# Side-chain swaps in a minibinder against a DUF2158 protein

The target was a DUF2158 domain-containing protein, represented here by a sequence that may be just one domain of it.

Target sequence: MTYATTTTAYQPGDVLTLKSGGQPMTATWVGPVLFASGTWLICQWFGDDGELHQEMFPGETLERVHDALVA

The starting binder was a helical minibinder of 79 residues: SKREEISALYRSALMAANSGDAEKVLEKVRALDEIADEEVREDVIEVLEDIKGVLEASGNPGFEEVIKEIEKILAELKQ

This is the structural model for those sequences.
């Protein structure tokens, strides 16, 4: 078992940040991805321009906003 | 490499599907078909089958034409 920041599985609707920092994002899709290991998420956020952005992240690079505030 | 390009197109298609953007999904599906050759044909087949499954699971009727196009491409690649 790889050491992880959270033991709770991610779900769509979770509010997350990169462990390295940044703006909160909302998970809109969670699942496996071909040619990669682990759980992956598509996260969405609004940029400074008010445009909706999205990007795919490995789950191990993310943490819930609640976990970040407690830590 | 071609496998890195396949992976990038696949991830873009998944993100487009998540946004409900059928035209963008179709664009990525056609790009995958275009780069397929004997070396990566099986990788492209696997990716297209995964994308199709995601679209079917969404229940979004806006993807019906994209699903038919994927089926057509898969039939051609599997010849």
């Amino acid at each position: 078992m790889t050491y992880a920041t959270t033991t709770t599985a991610y779900q769509p609707g979770d509010v997350l940040t990169l462990k390295s920092g940044g703006q909160p994002m909302t998970a809109t899709w969670v699942g496996p991805v071909l040619f990669a290991s682990g759980t992956w998420l598509i996260c969405q956020w609004f940029g400074d321009d008010g445009e909706l952005h999205q990007e795919m992240f490995p789950g191990e690079t993310l943490e819930r906003v609640h976990d970040a505030l407690v830590a | 490499s071609k496998r890195e390009e396949i992976s990038a197109l696949y991830r873009s298609a998944l993100m487009a599907a998540n946004s409900g953007d059928a035209e963008k999904v179709l664009e990525k599906v056609r790009a995958l078909d275009e780069i397929a050759d004997e070396e990566v044909r099986e990788d492209v087949i696997e990716v297209l089958e995964d994308i199709k499954g995601v679209l079917e699971a969404s229940g979004n009727p806006g993807f019906e034409e994209v699903i038919k196009e994927i089926e057509k491409i898969l039939a051609e690649l599997k010849q």

The site on the target combined strands and a loop. The strands presented nonpolar and aromatic side chains (Trp29, Trp40, Ile42 and Met56) alongside polar ones (Thr28, Gln54 and Glu55). The loop added a hydrophobic run of Val33, Leu34, Phe35 and Ala36.

In the starting binder, helix 1 met the target through Tyr10, Arg11, Leu14, Met15, Asn18 and Ser19, while Glu46, Val47 and Asp50 of helix 3 lay against the loop. Each mutant was made from and compared with the baseline, the best design up to that point. None of these binders was made or assayed, so every structure and binding effect is a prediction.

## R11V, M15L and N18I

Swapping R11V, M15L and N18I into helix 1 gave a mutant that ranked far worse than the starting design. Originally, binder Arg11 had rested on target Trp40 and Met56, Met15 had lain against Ile42, Gln54 and Glu55, and Asn18 had hydrogen-bonded to Thr28 and Gln54. The mutant could not be placed reliably on the target, and no single swap could be blamed.

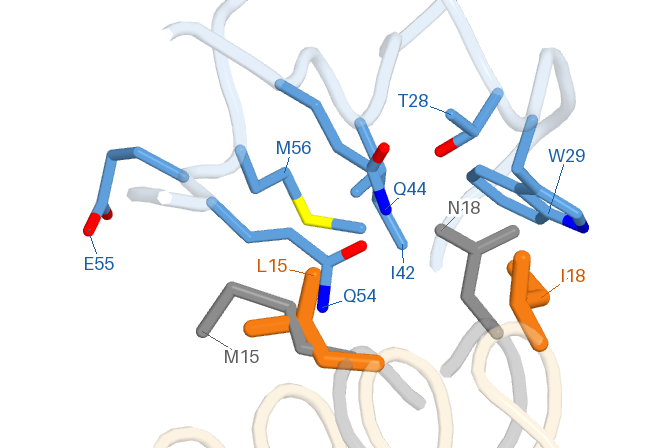
M15L and N18I, with old side chains in gray, new ones in orange, and target residues including Thr28, Ile42 and Gln54 in blue. Throughout, dashed lines are the polar contacts of just the one model drawn; a bond that most other predictions lack is treated as absent in the text.

## R3M

The R3M mutant, altered near the start of helix 1, outperformed the baseline in silico and replaced it. Binder Arg3 had made no lasting contact, whereas methionine settled against target Phe35. A flexible, nonpolar side chain suits an aromatic ring, which probably explained the gain.

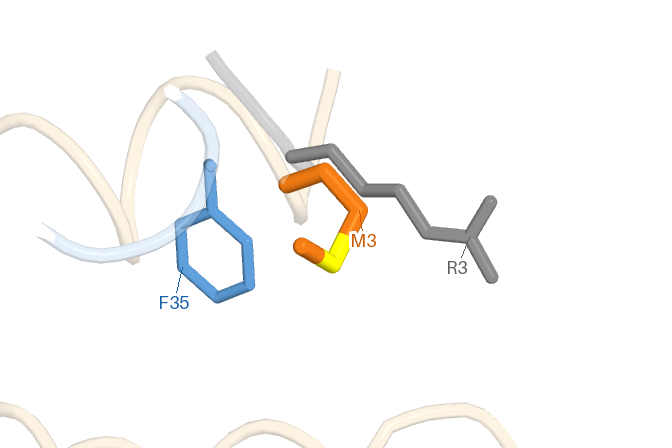
R3M beside target Phe35.

## I6V

With I6V in helix 1, predicted affinity was essentially unchanged, and the baseline stayed. Isoleucine and the smaller valine both merely grazed target Phe35, so trimming this side chain apparently cost little.

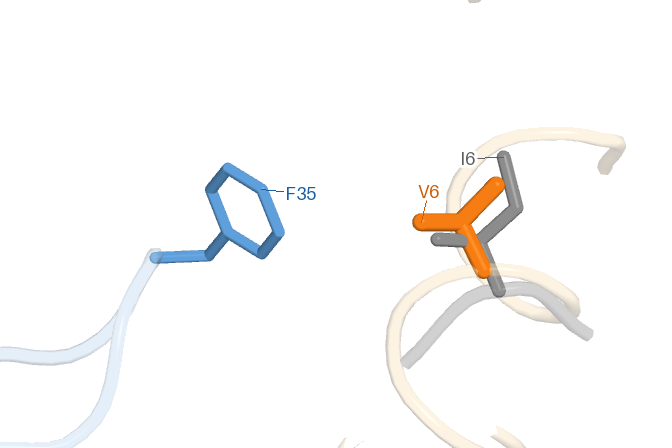
I6V with target Phe35.

## N18L

The helix 1 swap N18L was predicted to diminish binding and was dropped. Leucine kept contact with target Ile42 and reached Trp29, but could not reproduce asparagine's hydrogen bonds to Thr28 and Gln54. Binder Ser19 also lost its bond to Gln54. The new nonpolar contact seemingly did not make up for the polar ones it displaced.

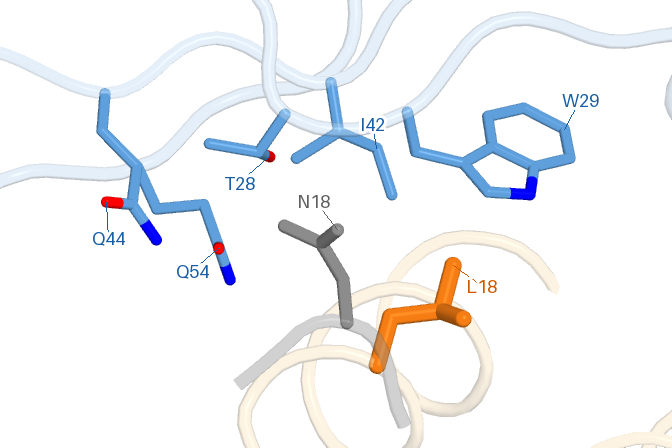
N18L among target Thr28, Trp29, Ile42 and Gln54.

## K68R

K68R, in helix 4, ranked about level with the baseline and was not kept. Neither lysine nor arginine engaged the target steadily. The hydrogen bond from binder Ser19 to target Gln54 disappeared here too, suggesting that this bond alone was worth little.

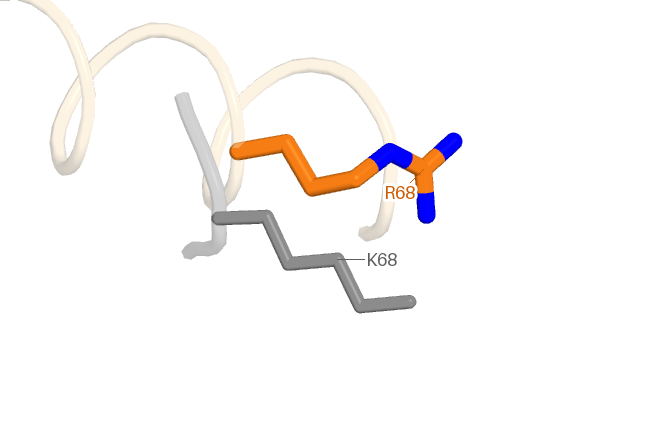
K68R, with no target residue near enough to be drawn.

## N18Q, S19R and G53S

Combining N18Q and S19R in helix 1 with G53S in helix 3 left predicted affinity about where it was, so the baseline stood. Binder Gln18 hydrogen-bonded to the backbone of target Thr28 and lay against Thr28, Trp29 and Ile42, gaining the tryptophan but giving up asparagine's bond to Gln54. Binder Arg19 bonded to Gln54 as serine had, and position 53 stayed out of the interface. Gains and losses may have cancelled.

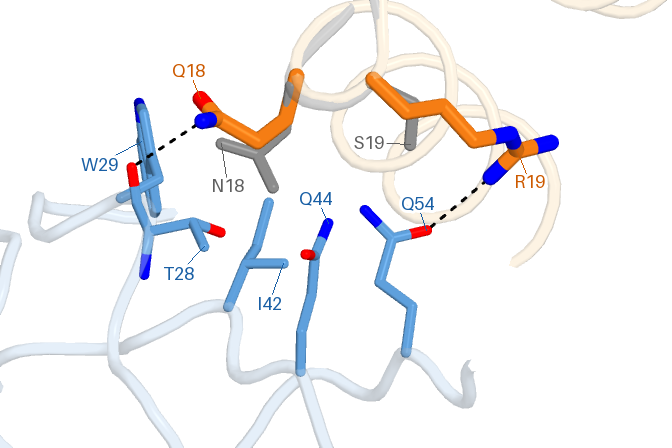
N18Q and S19R facing target Thr28, Trp29, Ile42 and Gln54.

## M15H

Predicted affinity fell sharply with M15H in helix 1, and the swap was discarded. Binder Met15 had fitted against target Ile42, Gln54 and Glu55, with its backbone hydrogen-bonded to Gln54. Histidine yielded no dependable model of the complex. Its rigid, polar ring was probably a poor substitute for a pliable, nonpolar chain.

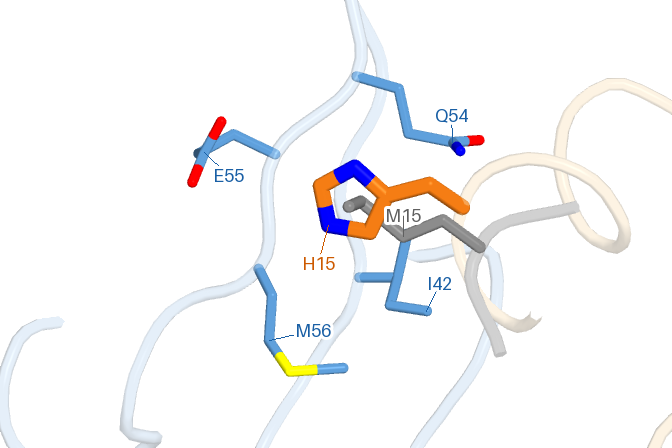
M15H near target Ile42, Gln54, Glu55 and Met56.

## S7T, N18Q and S19R

The helix 1 mutant carrying S7T, N18Q and S19R ranked better and became the baseline. Binder Thr7 brushed target Phe35, where serine had made no regular contact. Gln18 again bonded to the target's Thr28 backbone and reached Trp29, and Arg19 again bonded to Gln54.

The earlier mutant with N18Q and S19R had only tied. Because this one both added S7T and omitted G53S, the comparison did not isolate the cause.

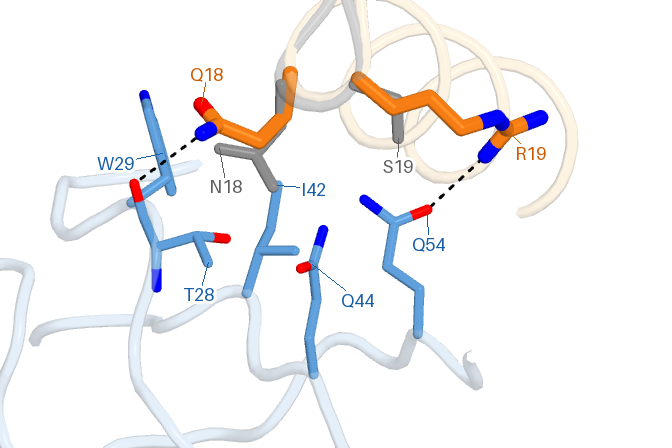
N18Q and S19R alongside target Thr28, Trp29, Ile42 and Gln54.

## M3K, Y10V and R19Q

Together, M3K, Y10V and R19Q in helix 1 underperformed in silico and were set aside. Binder Tyr10 had covered target Val33 and Leu34 and hydrogen-bonded to the Leu34 backbone, while valine only skimmed Val33. Binder Gln19 touched Gln54 without bonding to it, and Lys3 still reached Phe35.

The surrounding contacts also shifted. Binder Ile6 gained Phe35, Thr7 bonded to the Leu34 backbone, and Leu14 moved from Met56 to Trp29, but Val47 lost Phe35 and Asp50 lost Leu34. Removing the large ring may have reseated the binder, although the swaps' effects could not be separated.

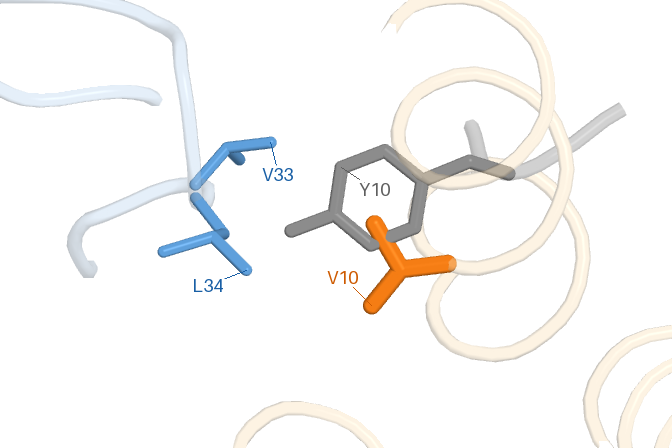
Y10V next to target Val33 and Leu34.

## E46L, V54H and S58A

The helix 3 swaps E46L, V54H and S58A were predicted to boost binding, and all three entered the baseline. Binder His54 leaned on target Trp29, whereas valine had found no steady partner. Binder Leu46 touched target Leu34 more lightly than glutamate had, and position 58 remained outside the interface. Contact between the histidine and tryptophan rings was a plausible contributor, but the gain belonged to the set.

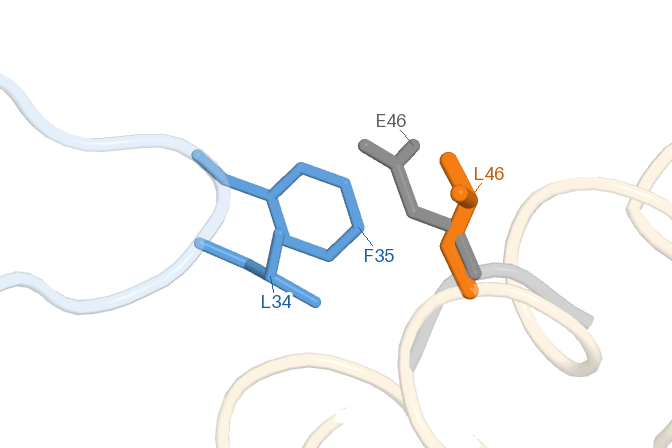
E46L beside target Leu34 and Phe35.

## R11W, M15Y and Q18Y

Introducing R11W, M15Y and Q18Y into helix 1 was expected to hurt greatly, and the baseline was retained. The replaced side chains had spanned the target's strands, from Trp40 and Met56 to Thr28 and Trp29. No trustworthy bound arrangement emerged for the mutant. The bulky rings may have crowded this face, though there were no contacts to confirm it.

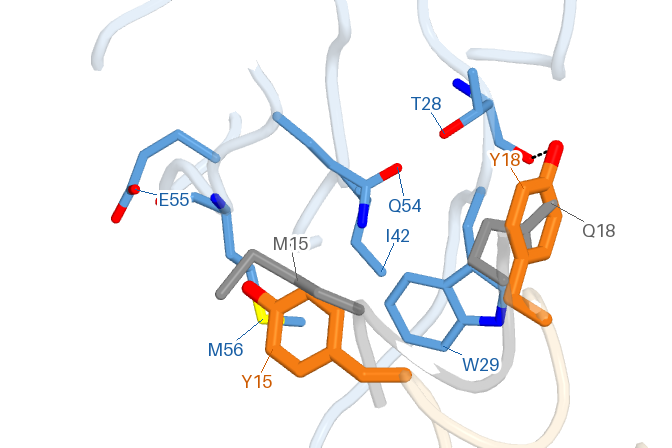
M15Y and Q18Y with target residues including Thr28, Trp29, Ile42 and Gln54.

## M3R, Y10F and R11M

A mutant with M3R, Y10F and R11M in helix 1 ranked far worse and went no further. Lacking tyrosine's hydroxyl, binder Phe10 kept target Val33 but lost both the contact with Leu34 and the bond to its backbone. Binder Met11 retained Trp40 and Met56 and added Val33, and Arg3 lay on Phe35.

Elsewhere, binder Leu14 gained target Trp29 and Asp43 gained Phe35, while Gln18 let go of Thr28 and Ile42. Extra packing apparently could not replace the bonds to the target's backbone, whichever swaps were responsible.

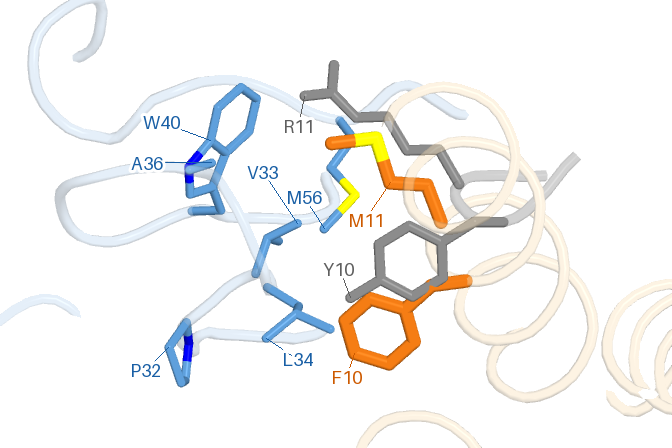
R11M and Y10F among target residues including Val33, Leu34, Trp40 and Met56.

## L14K, M15R and A16E

Predicted affinity fell steeply when helix 1 received L14K, M15R and A16E, so none was kept. Binder Leu14 had rested on target Met56, Met15 had sat against Ile42, Gln54 and Glu55, and Ala16 had just reached Gln54. The mutant's position on the target was uncertain. Burying charges against a partly nonpolar surface is costly, which offered one possible explanation.

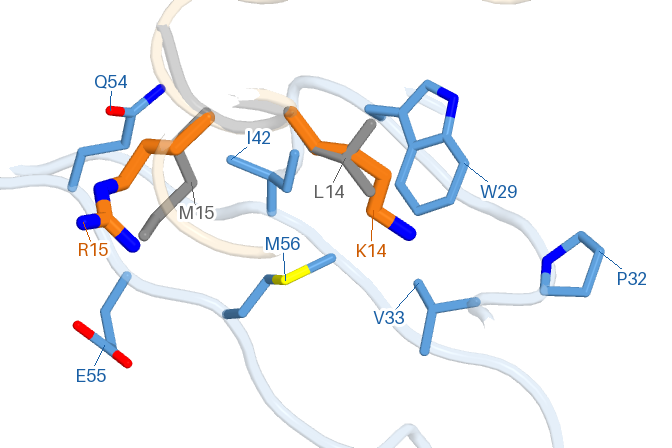
L14K and M15R, with the mutant laid onto the baseline's pose, near target Trp29, Ile42, Gln54 and Met56.

## R19Y

The single helix 1 swap R19Y underperformed by a wide margin in silico and was rejected. Tyrosine lay against target Leu52 and Gln54 but lacked arginine's hydrogen bond to Gln54. Neighbouring binder Gln18 also lost its contact and backbone bond with target Thr28. Since losing the Ser19 bond had earlier been tolerated, this disturbance next door may have mattered more.

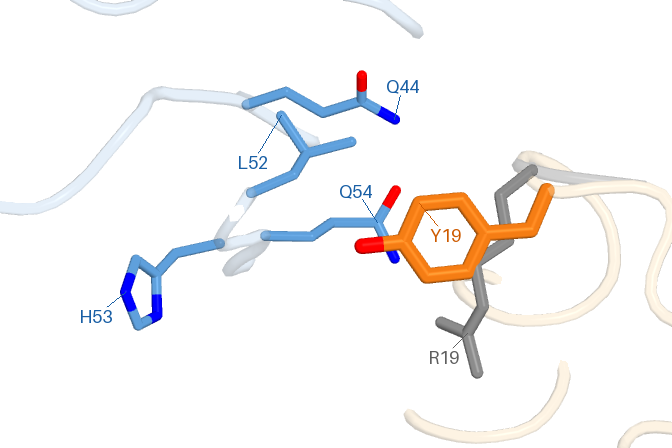
R19Y near target Gln44, Leu52, His53 and Gln54.

## R11Q, Q18H and E38D

R11Q and Q18H in helix 1, with E38D in a binder loop, were predicted to diminish binding severely, leaving the baseline in place. Binder Gln11 kept target Met56 but lost Trp40. His18 kept target Trp29 and Ile42 but lost Thr28, and binder Arg19 no longer bonded to Gln54. Position 38 had no stable contact either way, so the helix 1 swaps were the likelier causes.

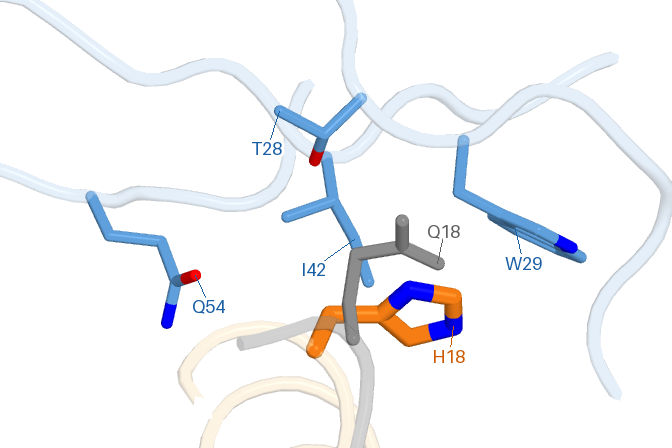
Q18H among target Thr28, Trp29, Ile42 and Gln54.

## H54I

In helix 3, H54I was expected to hurt, and histidine was retained. Isoleucine made only glancing contact with target Trp29, where the histidine ring had rested. This single swap supported the idea that binder His54 had contributed to the earlier helix 3 gain, perhaps because a flat ring meets tryptophan better than branched valine or isoleucine does.

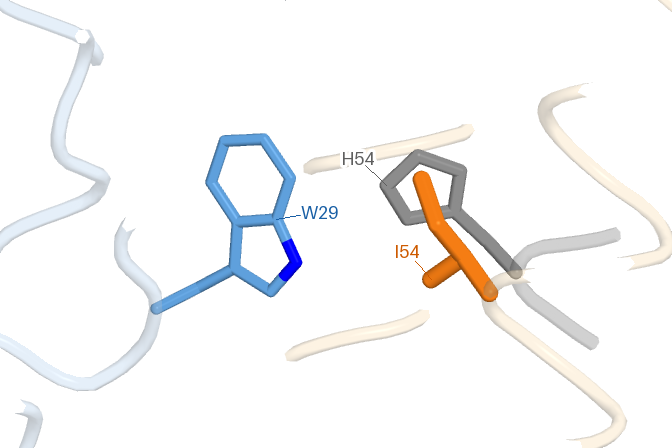
H54I beside target Trp29.

## Y10R, M15L and R19D

The helix 1 combination of Y10R, M15L and R19D ranked far worse and was not carried forward. In the baseline, binder Tyr10 had held the target's loop while Met15 and Arg19 engaged its strands around Gln54. No convincing complex was obtained for the mutant. Disturbing both parts of the site at once may have been too much, but the individual effects remained unknown.

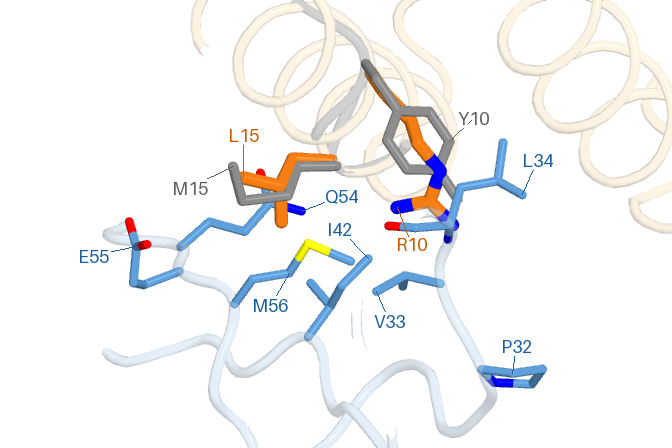
M15L and Y10R, with the mutant laid onto the baseline's pose, near target Val33, Leu34, Ile42 and Gln54.

## K28Y

The K28Y mutant, altered in helix 2, performed much like the baseline in silico and was not adopted. Neither side chain made persistent contact with the target. Binder Val47 lost its contact with target Leu34, at no evident cost.

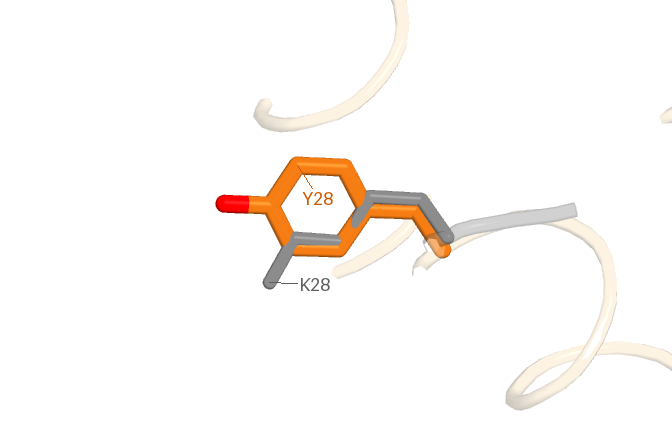
K28Y, with no target residue close enough to appear.

## The final design

The best design carried R3M, S7T, N18Q, S19R, E46L, V54H and S58A. It ranked far better than the starting binder, and its interface was predicted with confidence.

Final sequence: SKMEEITALYRSALMAAQRGDAEKVLEKVRALDEIADEEVREDVILVLEDIKGHLEAAGNPGFEEVIKEIEKILAELKQ

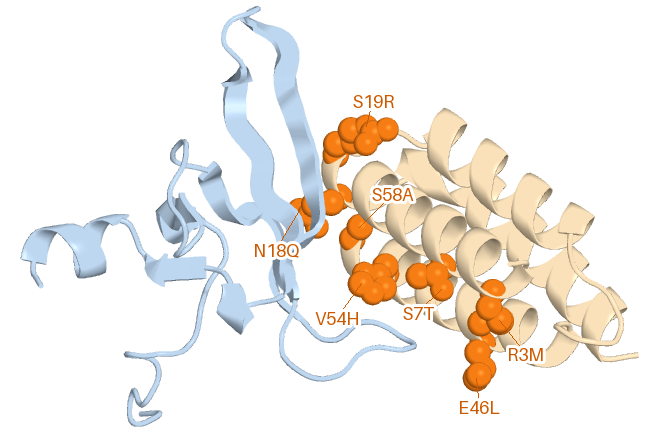
The final complex, with the target in pale blue, the binder in pale orange, and side chains that differ from the start as orange spheres.

## What this target wants from a binder

At the target's hydrophobic loop, the predictions favored methionine at binder position 3 against Phe35, and tyrosine at position 10 to cover Val33 and Leu34 and bond to the Leu34 backbone. Binder Val47 and Asp50 supported this patch from helix 3.

On the strands, they favored keeping binder Arg11's long chain across target Trp40 and Met56, Leu14 on Met56, and flexible Met15 against Ile42, Gln54 and Glu55. Every mutant that replaced Met15 lacked a reliable complex, although only histidine was tried alone. The evidence for positions 10, 11 and 14 came entirely from combined swaps.

Near target Thr28 and Gln54, the preferred side chains could form hydrogen bonds: an amide at binder position 18, with glutamine also reaching Trp29, and arginine or serine at position 19. Histidine at binder position 54 offered target Trp29 a ring to rest against.

The predictions argued against loading the middle of helix 1 with bulky rings or new charges, and against trading hydrogen bonds to target Thr28 or the Leu34 backbone for extra nonpolar contact. Single swaps away from the interface brought no predicted benefit.